# Editing a minibinder against Galdieria replication factor A protein 3

The target is replication factor A protein 3 from Galdieria, or possibly one domain of it.

Target sequence: MTTVSALPTEKAPFVNGSTIRQYVGKKVFIAGKVISLREGTLLVQTSDQQQLQIFGSRCTVGEGVPILCLVFVSPNGTATEIQTFPAGNNFDLNLYEEVSKFCNGPFASLF

Starting minibinder: SYKFIVSKLHPKKNKKEIVKNFKEFGKYVEEKYPGVSLEVLKEDEEDLDLRYRISKGEPSHEIILEDDGNDDDLVLSIILN

Predicted complex (target, then binder):
Amino acid sequence: MTTVSALPTEKAPFVNGSTIRQYVGKKVFIAGKVISLREGTLLVQTSDQQQLQIFGSRCTVGEGVPILCLVFVSPNGTATEIQTFPAGNNFDLNLYEEVSKFCNGPFASLF
Amino acid sequence: SYKFIVSKLHPKKNKKEIVKNFKEFGKYVEEKYPGVSLEVLKEDEEDLDLRYRISKGEPSHEIILEDDGNDDDLVLSIILN
Repeated sequence: MTTVSALPTEKAPFVNGSTIRQYVGKKVFIAGKVISLREGTLLVQTSDQQQLQIFGSRCTVGEGVPILCLVFVSPNGTATEIQTFPAGNNFDLNLYEEVSKFCNGPFASLF
Repeated sequence: SYKFIVSKLHPKKNKKEIVKNFKEFGKYVEEKYPGVSLEVLKEDEEDLDLRYRISKGEPSHEIILEDDGNDDDLVLSIILN
């Protein structure tokens, strides 16, 4: 598989369940594991072990699979899916959690 | 499989400070992930390619500061594999 530039060119911060609310009205990347998908509503356990509801999801991966999701952040603590990427079982959610903290911590200007 | 790449551009006029901040950030990575260290592929007046490869099998996750041929900017990338 070649390196894919077909991902959205939108630049968006990496967030976790604790920081996503700072981005109401904006697009963000958030990673987690699928808890459930019912009638287009995706429930995700975030990298920092919180739960997030994502509406309008076209996600097809099953429970427990890591995903990276580009979402629009809603005022009520939920989000709307723009695009979800199956990350695969080798995706390091612990590394993602550290990346999200770097992006929202003392090195934020670097990311 | 796919790579997920998120990048930020940094003006080359700030190269010394960006490299310093990247290396300071990298010390935090080294503390969190024992056995991971800075890989210096290029670091001179004209070129830059600094990487952290965080392996958990193949392919690895990477955090890269590089000069990719853009005349005005350095590129900081996070590659999730």

All structures and binding effects here are computed, and none has been tested by experiment.

## 1. I54D and I78R

In the binder's third and fifth strands, I54 rests on the target's L95 and I78 on its V99 and F111. What happens if both become charged?

Computed binding goes down, and the mutant has no reliable pose. Burying charges against nonpolar side chains is probably costly, though either edit could be responsible.

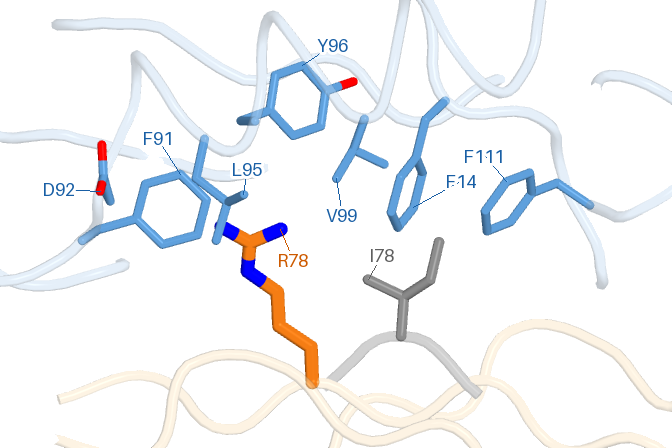
I78R is laid onto the earlier pose near the target's F14, V99 and F111, with the old side chain gray, the new one orange and target residues blue. Each close-up shows one of several predicted models, with close polar atoms joined by dashes; the text goes by what most predictions agree on, which may be fewer bonds.

## 2. K3I, H10E and E24Q

The binder's H10, in the first strand, lies against the target's L110 and hydrogen-bonds to its backbone. K3 only brushes the target's T3 and V4, and the helix residue E24 its F107. How much rides on these three?

Predicted affinity hardly moves, so the starting design remains the current lead. The pose shifts, E10 merely grazes L110, and I3 and Q24 make no lasting contact. The H10 hydrogen bond seems dispensable here.

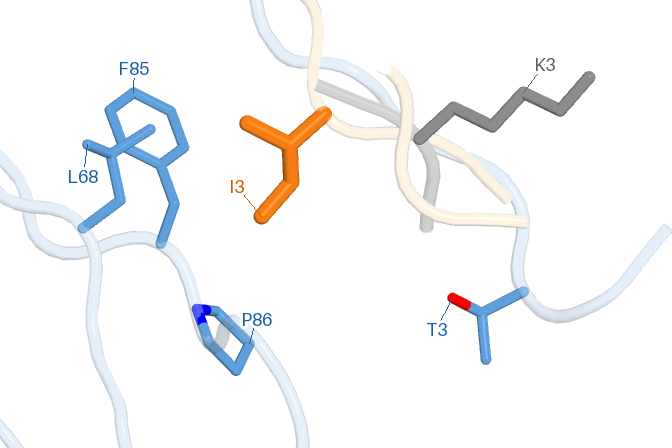
K3I is shown with the target's T3, L68, F85 and P86.

## 3. K3M, Y28W and K32R

On the binder's helix, Y28 touches the target's F102 and hydrogen-bonds to its E98, while K32 forms a salt bridge with E98. K3 is peripheral. What do these replacements bring?

No real change in binding is expected. W28 lies against E98 and F102, R32 loses steady contact, and M3 stays marginal. The polar links to E98 may be worth little, perhaps because water competes for them.

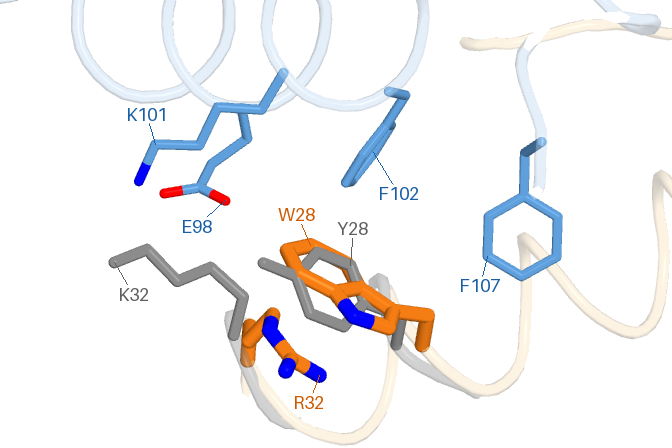
Y28W and K32R appear with the target's E98, K101, F102 and F107.

## 4. I5R and Y28I

The binder's I5, in the first strand, leans on the target's T3, and Y28 meets its E98 and F102. How do arginine and isoleucine compare?

Computed binding stays level. R5 skims the target's V4 to A6, I28 sits against its F102 and F107, and the K32 salt bridge disappears. Position 28 apparently manages without an aromatic ring.

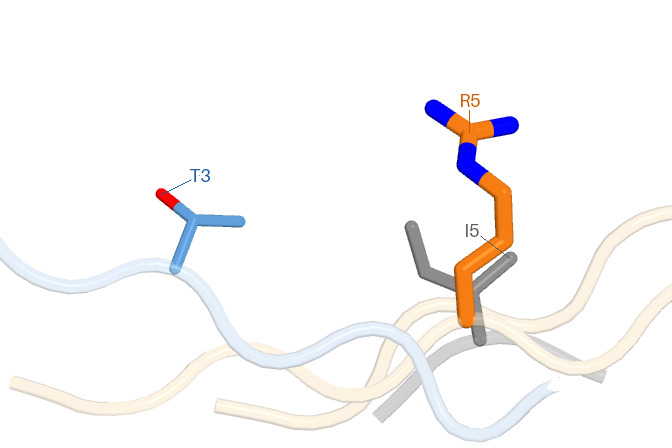
I5R is drawn beside the target's T3.

## 5. K8H and K56P

The binder's K8, in the first strand, lies on the target's F111 and hydrogen-bonds to the backbone of its S109 and F111. The loop residue K56 pairs with the target's D92. Do these lysines matter?

Affinity is expected to be much the same. H8 keeps both kinds of contact with F111, while P56 has no steady partner. Another salt bridge looks optional.

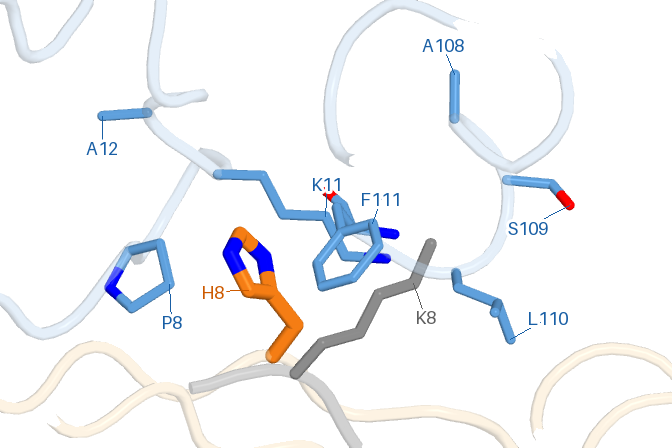
K8H is shown with the target's K11, S109, L110 and F111.

## 6. E24S, F25E and L76T

The binder's helix sets F25 among the target's F102, F107, L110 and F111, with E24 just reaching F107. L76, in the fifth strand, also meets L110 and F111. How does this patch take serine, glutamate and threonine?

The edits are expected to reduce affinity, and the model cannot place the binder with confidence. Stripping nonpolar cover from this cluster is the likely cause, although no single edit is isolated.

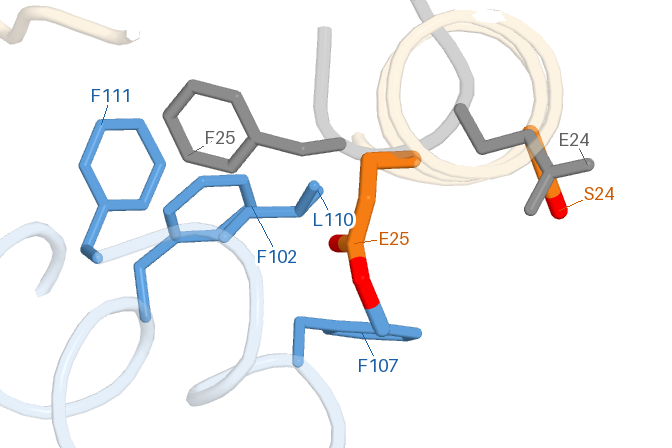
F25E and E24S appear with the target's F102, F107, L110 and F111.

## 7. K3S and Y33F

The binder's Y33, in the loop after the helix, touches the target's L95, while K3 makes only glancing contact. What follows from removing a hydroxyl and shortening the lysine?

This mutant is expected to be a stronger binder and becomes the current lead. F33 lies against the target's E98, K101 and F102, the binder's I54 also reaches F102, and the K32 salt bridge goes. S3 stays peripheral. A ring without a hydroxyl may settle more easily here, but the edits share the credit.

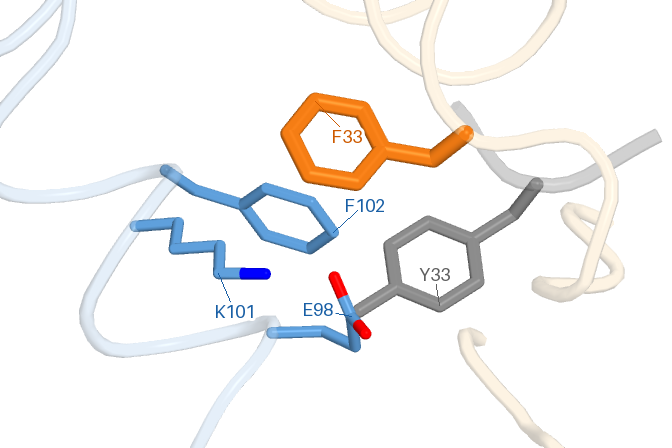
Y33F is shown near the target's E98, K101 and F102, with the old binder laid onto the new pose.

## 8. F4M and F25Q

The binder's F4, in the first strand, covers the target's L68, F85 and A87, and F25 occupies the cluster around its F107 and F111. Can flexible side chains stand in for these rings?

Computed binding falls sharply, with no dependable pose, and the edits are dropped. Methionine is still nonpolar, so suspicion falls on glutamine, especially as the other mutant with a polar residue at 25 also lost ground.

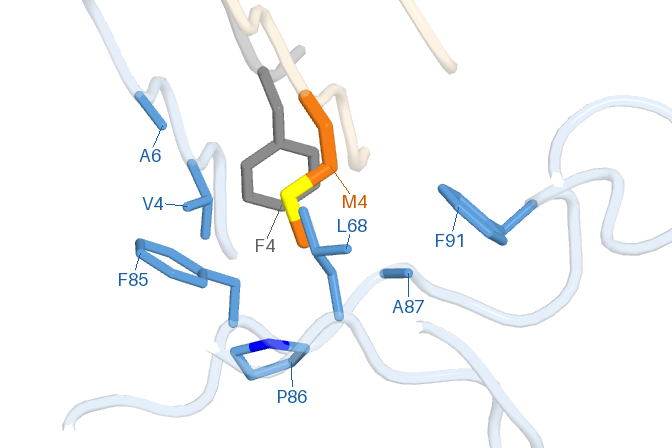
F4M is drawn with the target's L68, F85, A87 and F91.

## 9. F4I, K8Y and H61V

In the current lead, F4 still covers the target's L68, F85 and A87. K8 contacts its F111 and the backbone of S109, and H61, in the fourth strand, touches its L95. What does this trio do?

It is expected to enhance affinity, and all three edits are carried forward. In a shifted pose, I4 reaches the target's F14 and F29 as well as L68 and F85. Y8 lies against the target's K11 and F111, and V61 against its L95 and V99. The binder's E58 gains a backbone hydrogen bond with the target's D92. Broader nonpolar packing plausibly explains the gain, and isoleucine and valine also suit strands.

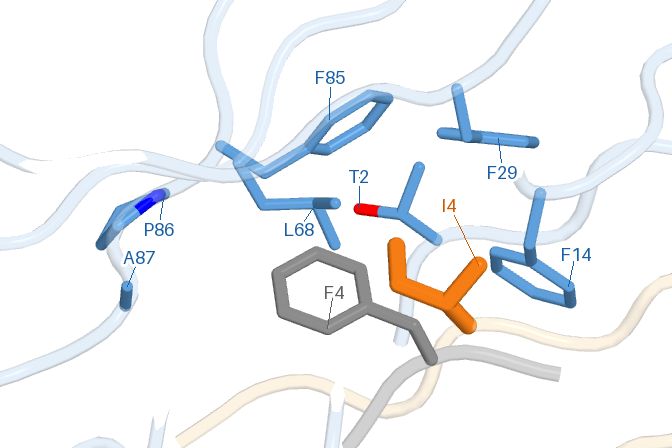
F4I appears with the target's F14, F29, L68 and F85.

## 10. F33E and P59M

Two binder loops are involved: F33 touches the target's L95, E98 and F102, and P59 its F91 and L95. How do glutamate and methionine fare?

Together they are expected to hurt binding, so the current lead stands. E33 brings a negative charge close to E98, which probably repels it. M59 keeps proline's partners and adds the target's D92, but the binder's I4 loses the target's F14 and F29.

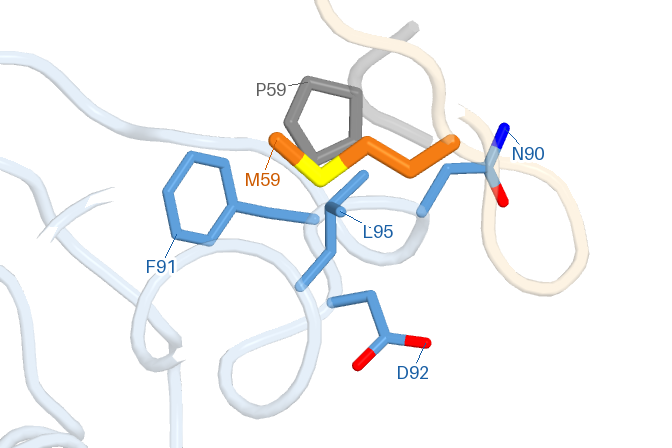
P59M is shown with the target's N90, F91, D92 and L95.

## 11. Y28V and N81Q

The binder's Y28 now rests on the target's F102 and F107, while N81, at the end of the last strand, has no steady partner. What comes of a smaller residue at 28 and a longer one at 81?

Computed binding goes up, making this the current lead. V28 keeps only F107, the binder's E24 joins it there, and Q81 stays unengaged. The binder's K32 also nears the target's like-charged K101. These contacts do not readily explain the gain.

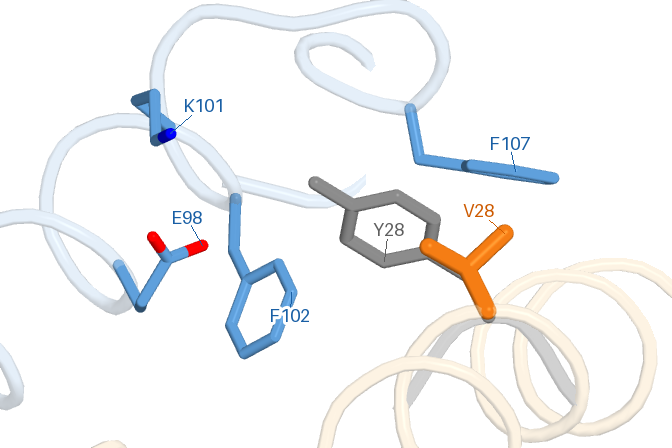
Y28V is drawn with the target's E98, K101, F102 and F107.

## 12. G35I and P59N

The binder's loop residue G35 makes no lasting contact, while P59 sits on the target's F91 and L95. What if both loops are edited?

A weaker binder is expected, and neither edit is kept. I35 finds no partner. N59 hydrogen-bonds to the backbone of the target's N90 and touches its D92, but leaves F91 and L95. The new bond may not repay the lost packing, and replacing glycine or proline can also disturb a loop's shape.

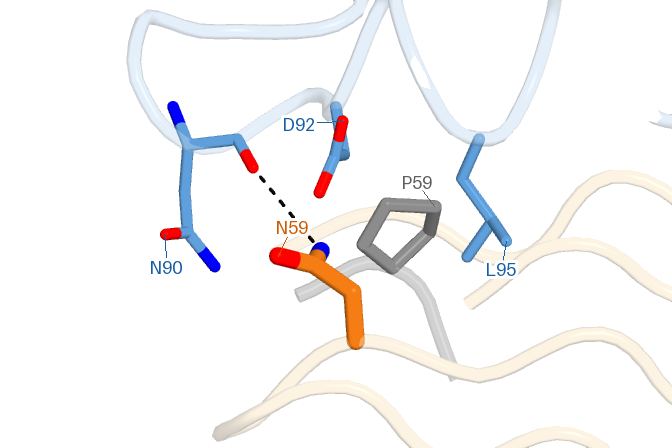
P59N is shown near the target's N90, D92 and L95, with the old binder laid onto the new pose.

## 13. Y2S and V28Y

The binder's Y2, in the first strand, spans the target's T2, F85 and P86, and V28 touches its F107. What happens when one tyrosine leaves and another returns?

Predicted affinity drops, and the current lead is unchanged. S2 scarcely reaches T2. Y28 regains the target's F102, but the binder's F33 loses it. Uncovering F85 and P86 is a plausible cost, and reversing an edit from the previous gain may add to it.

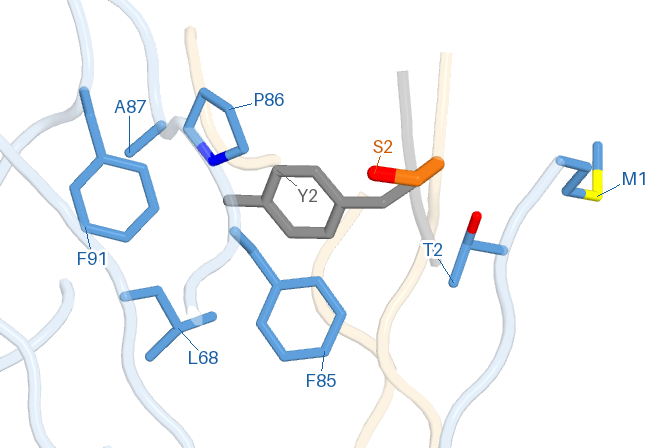
Y2S appears with the target's T2, F85 and P86.

## 14. Y8M, S55M and P59N

The binder's Y8 lies against the target's K11 and F111, S55 in the third strand grazes its L95, and P59 covers its F91 and L95. Where do two methionines and an asparagine lead?

They are expected to reduce affinity greatly and are discarded. M8 retains only F111, M55 has no steady contact, and N59 trades proline's partners for contact and a hydrogen bond with the target's D92. The binder's I4 loses the target's F14 and F29. Every mutant lacking P59 has fared worse, which suggests that proline helps seat the binder, though it is never changed alone.

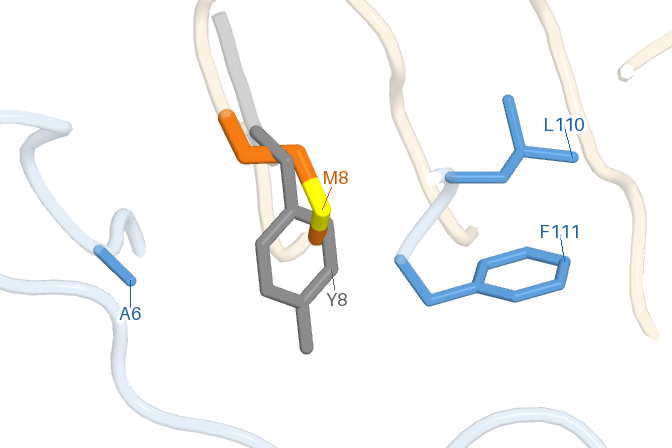
Y8M is shown near the target's A6, L110 and F111, with the old binder laid onto the new pose.

## 15. Y2V, H10L and E24G

The binder's Y2 covers the target's T2, F85 and P86, H10 touches and hydrogen-bonds to its L110, and E24 rests on its F107. How do valine, leucine and glycine serve?

Computed binding goes down steeply, so the current lead stays. V2 keeps F85 and P86, L10 moves to the target's F111, and G24 hardly meets F107. The binder's F25 loses L110 and F111. Since an earlier mutant tolerated losing H10's hydrogen bond, the displaced F25 is a likelier explanation, perhaps with glycine loosening the helix.

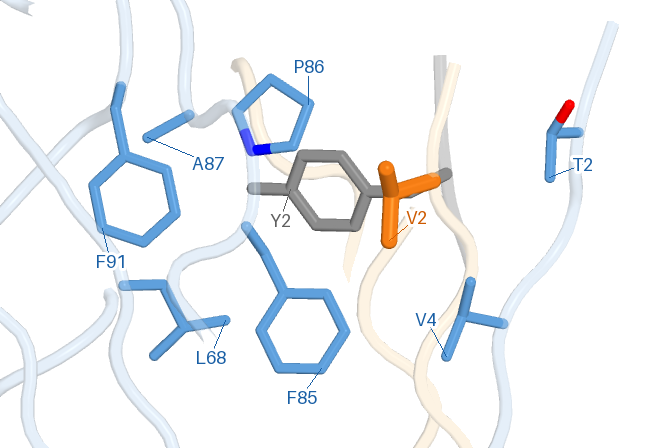
Y2V is drawn with the target's T2, F85 and P86.

## 16. I54V and I78V

The binder's I54 now only brushes the target's L95 and F102, while I78 lies on its F14 and F111. Does trimming a methyl group from each matter?

The expected effect on binding is negligible, and the edits are not adopted. V78 keeps both partners and V54 still grazes L95. Given the earlier result with charges, nonpolar character seems to matter more here than exact size.

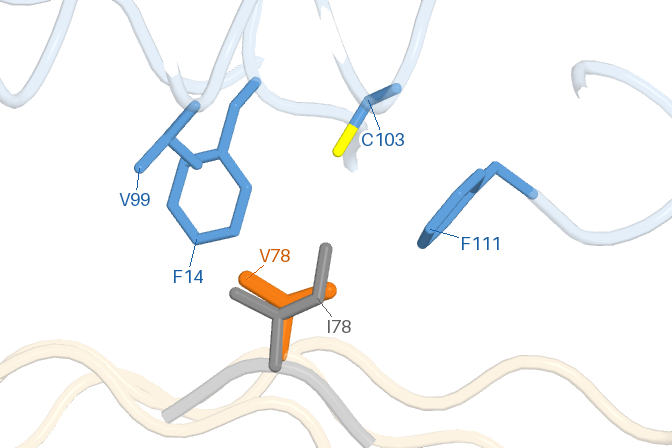
I78V appears with the target's F14, V99, C103 and F111.

## What does this target want from a binder?

The best design is mutant 11, which carries K3S, F4I, K8Y, Y28V, Y33F, H61V and N81Q. It has a confidently modeled interface and is expected to be a much stronger binder than the start.

Final sequence: SYSIIVSYLHPKKNKKEIVKNFKEFGKVVEEKFPGVSLEVLKEDEEDLDLRYRISKGEPSVEIILEDDGNDDDLVLSIILQ

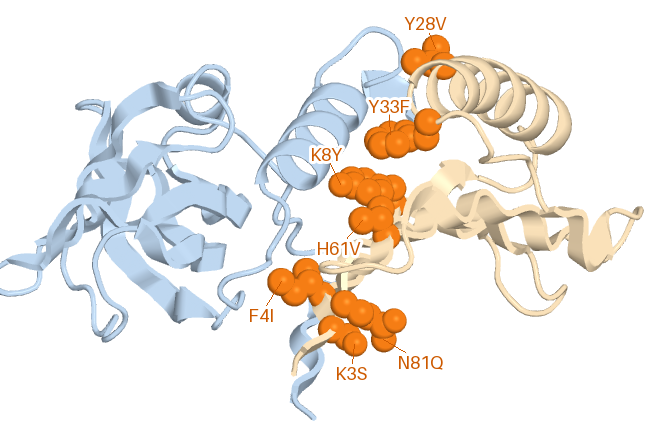
The final complex shows the target in pale blue and the binder in pale orange, with side chains that differ from the start as orange spheres.

The predictions favor broad nonpolar cover, although the edits always came in groups, leaving individual roles inferred. The binder's first strand pairs its backbone with the target's T2, V4 and A6. Along it, the favored side chains are tyrosine at 2 over the target's F85 and P86, isoleucine at 4 against its F14, F29, L68 and F85, and tyrosine at 8 beside its K11 and F111.

The target's F102, F107, L110 and F111 appear to want phenylalanine at binder position 25, supported by aliphatic residues at 76 and 78 and valine at 28. The target's F91, L95 and V99 are best served by the binder's F33, P59 and V61.

The predictions argue against polar or charged residues at binder positions 25, 76 and 78, a negative charge at 33 near the target's E98, and probably the loss of Y2 or P59. Peripheral salt bridges seem expendable, and an added hydrogen bond looks a poor trade for lost nonpolar packing.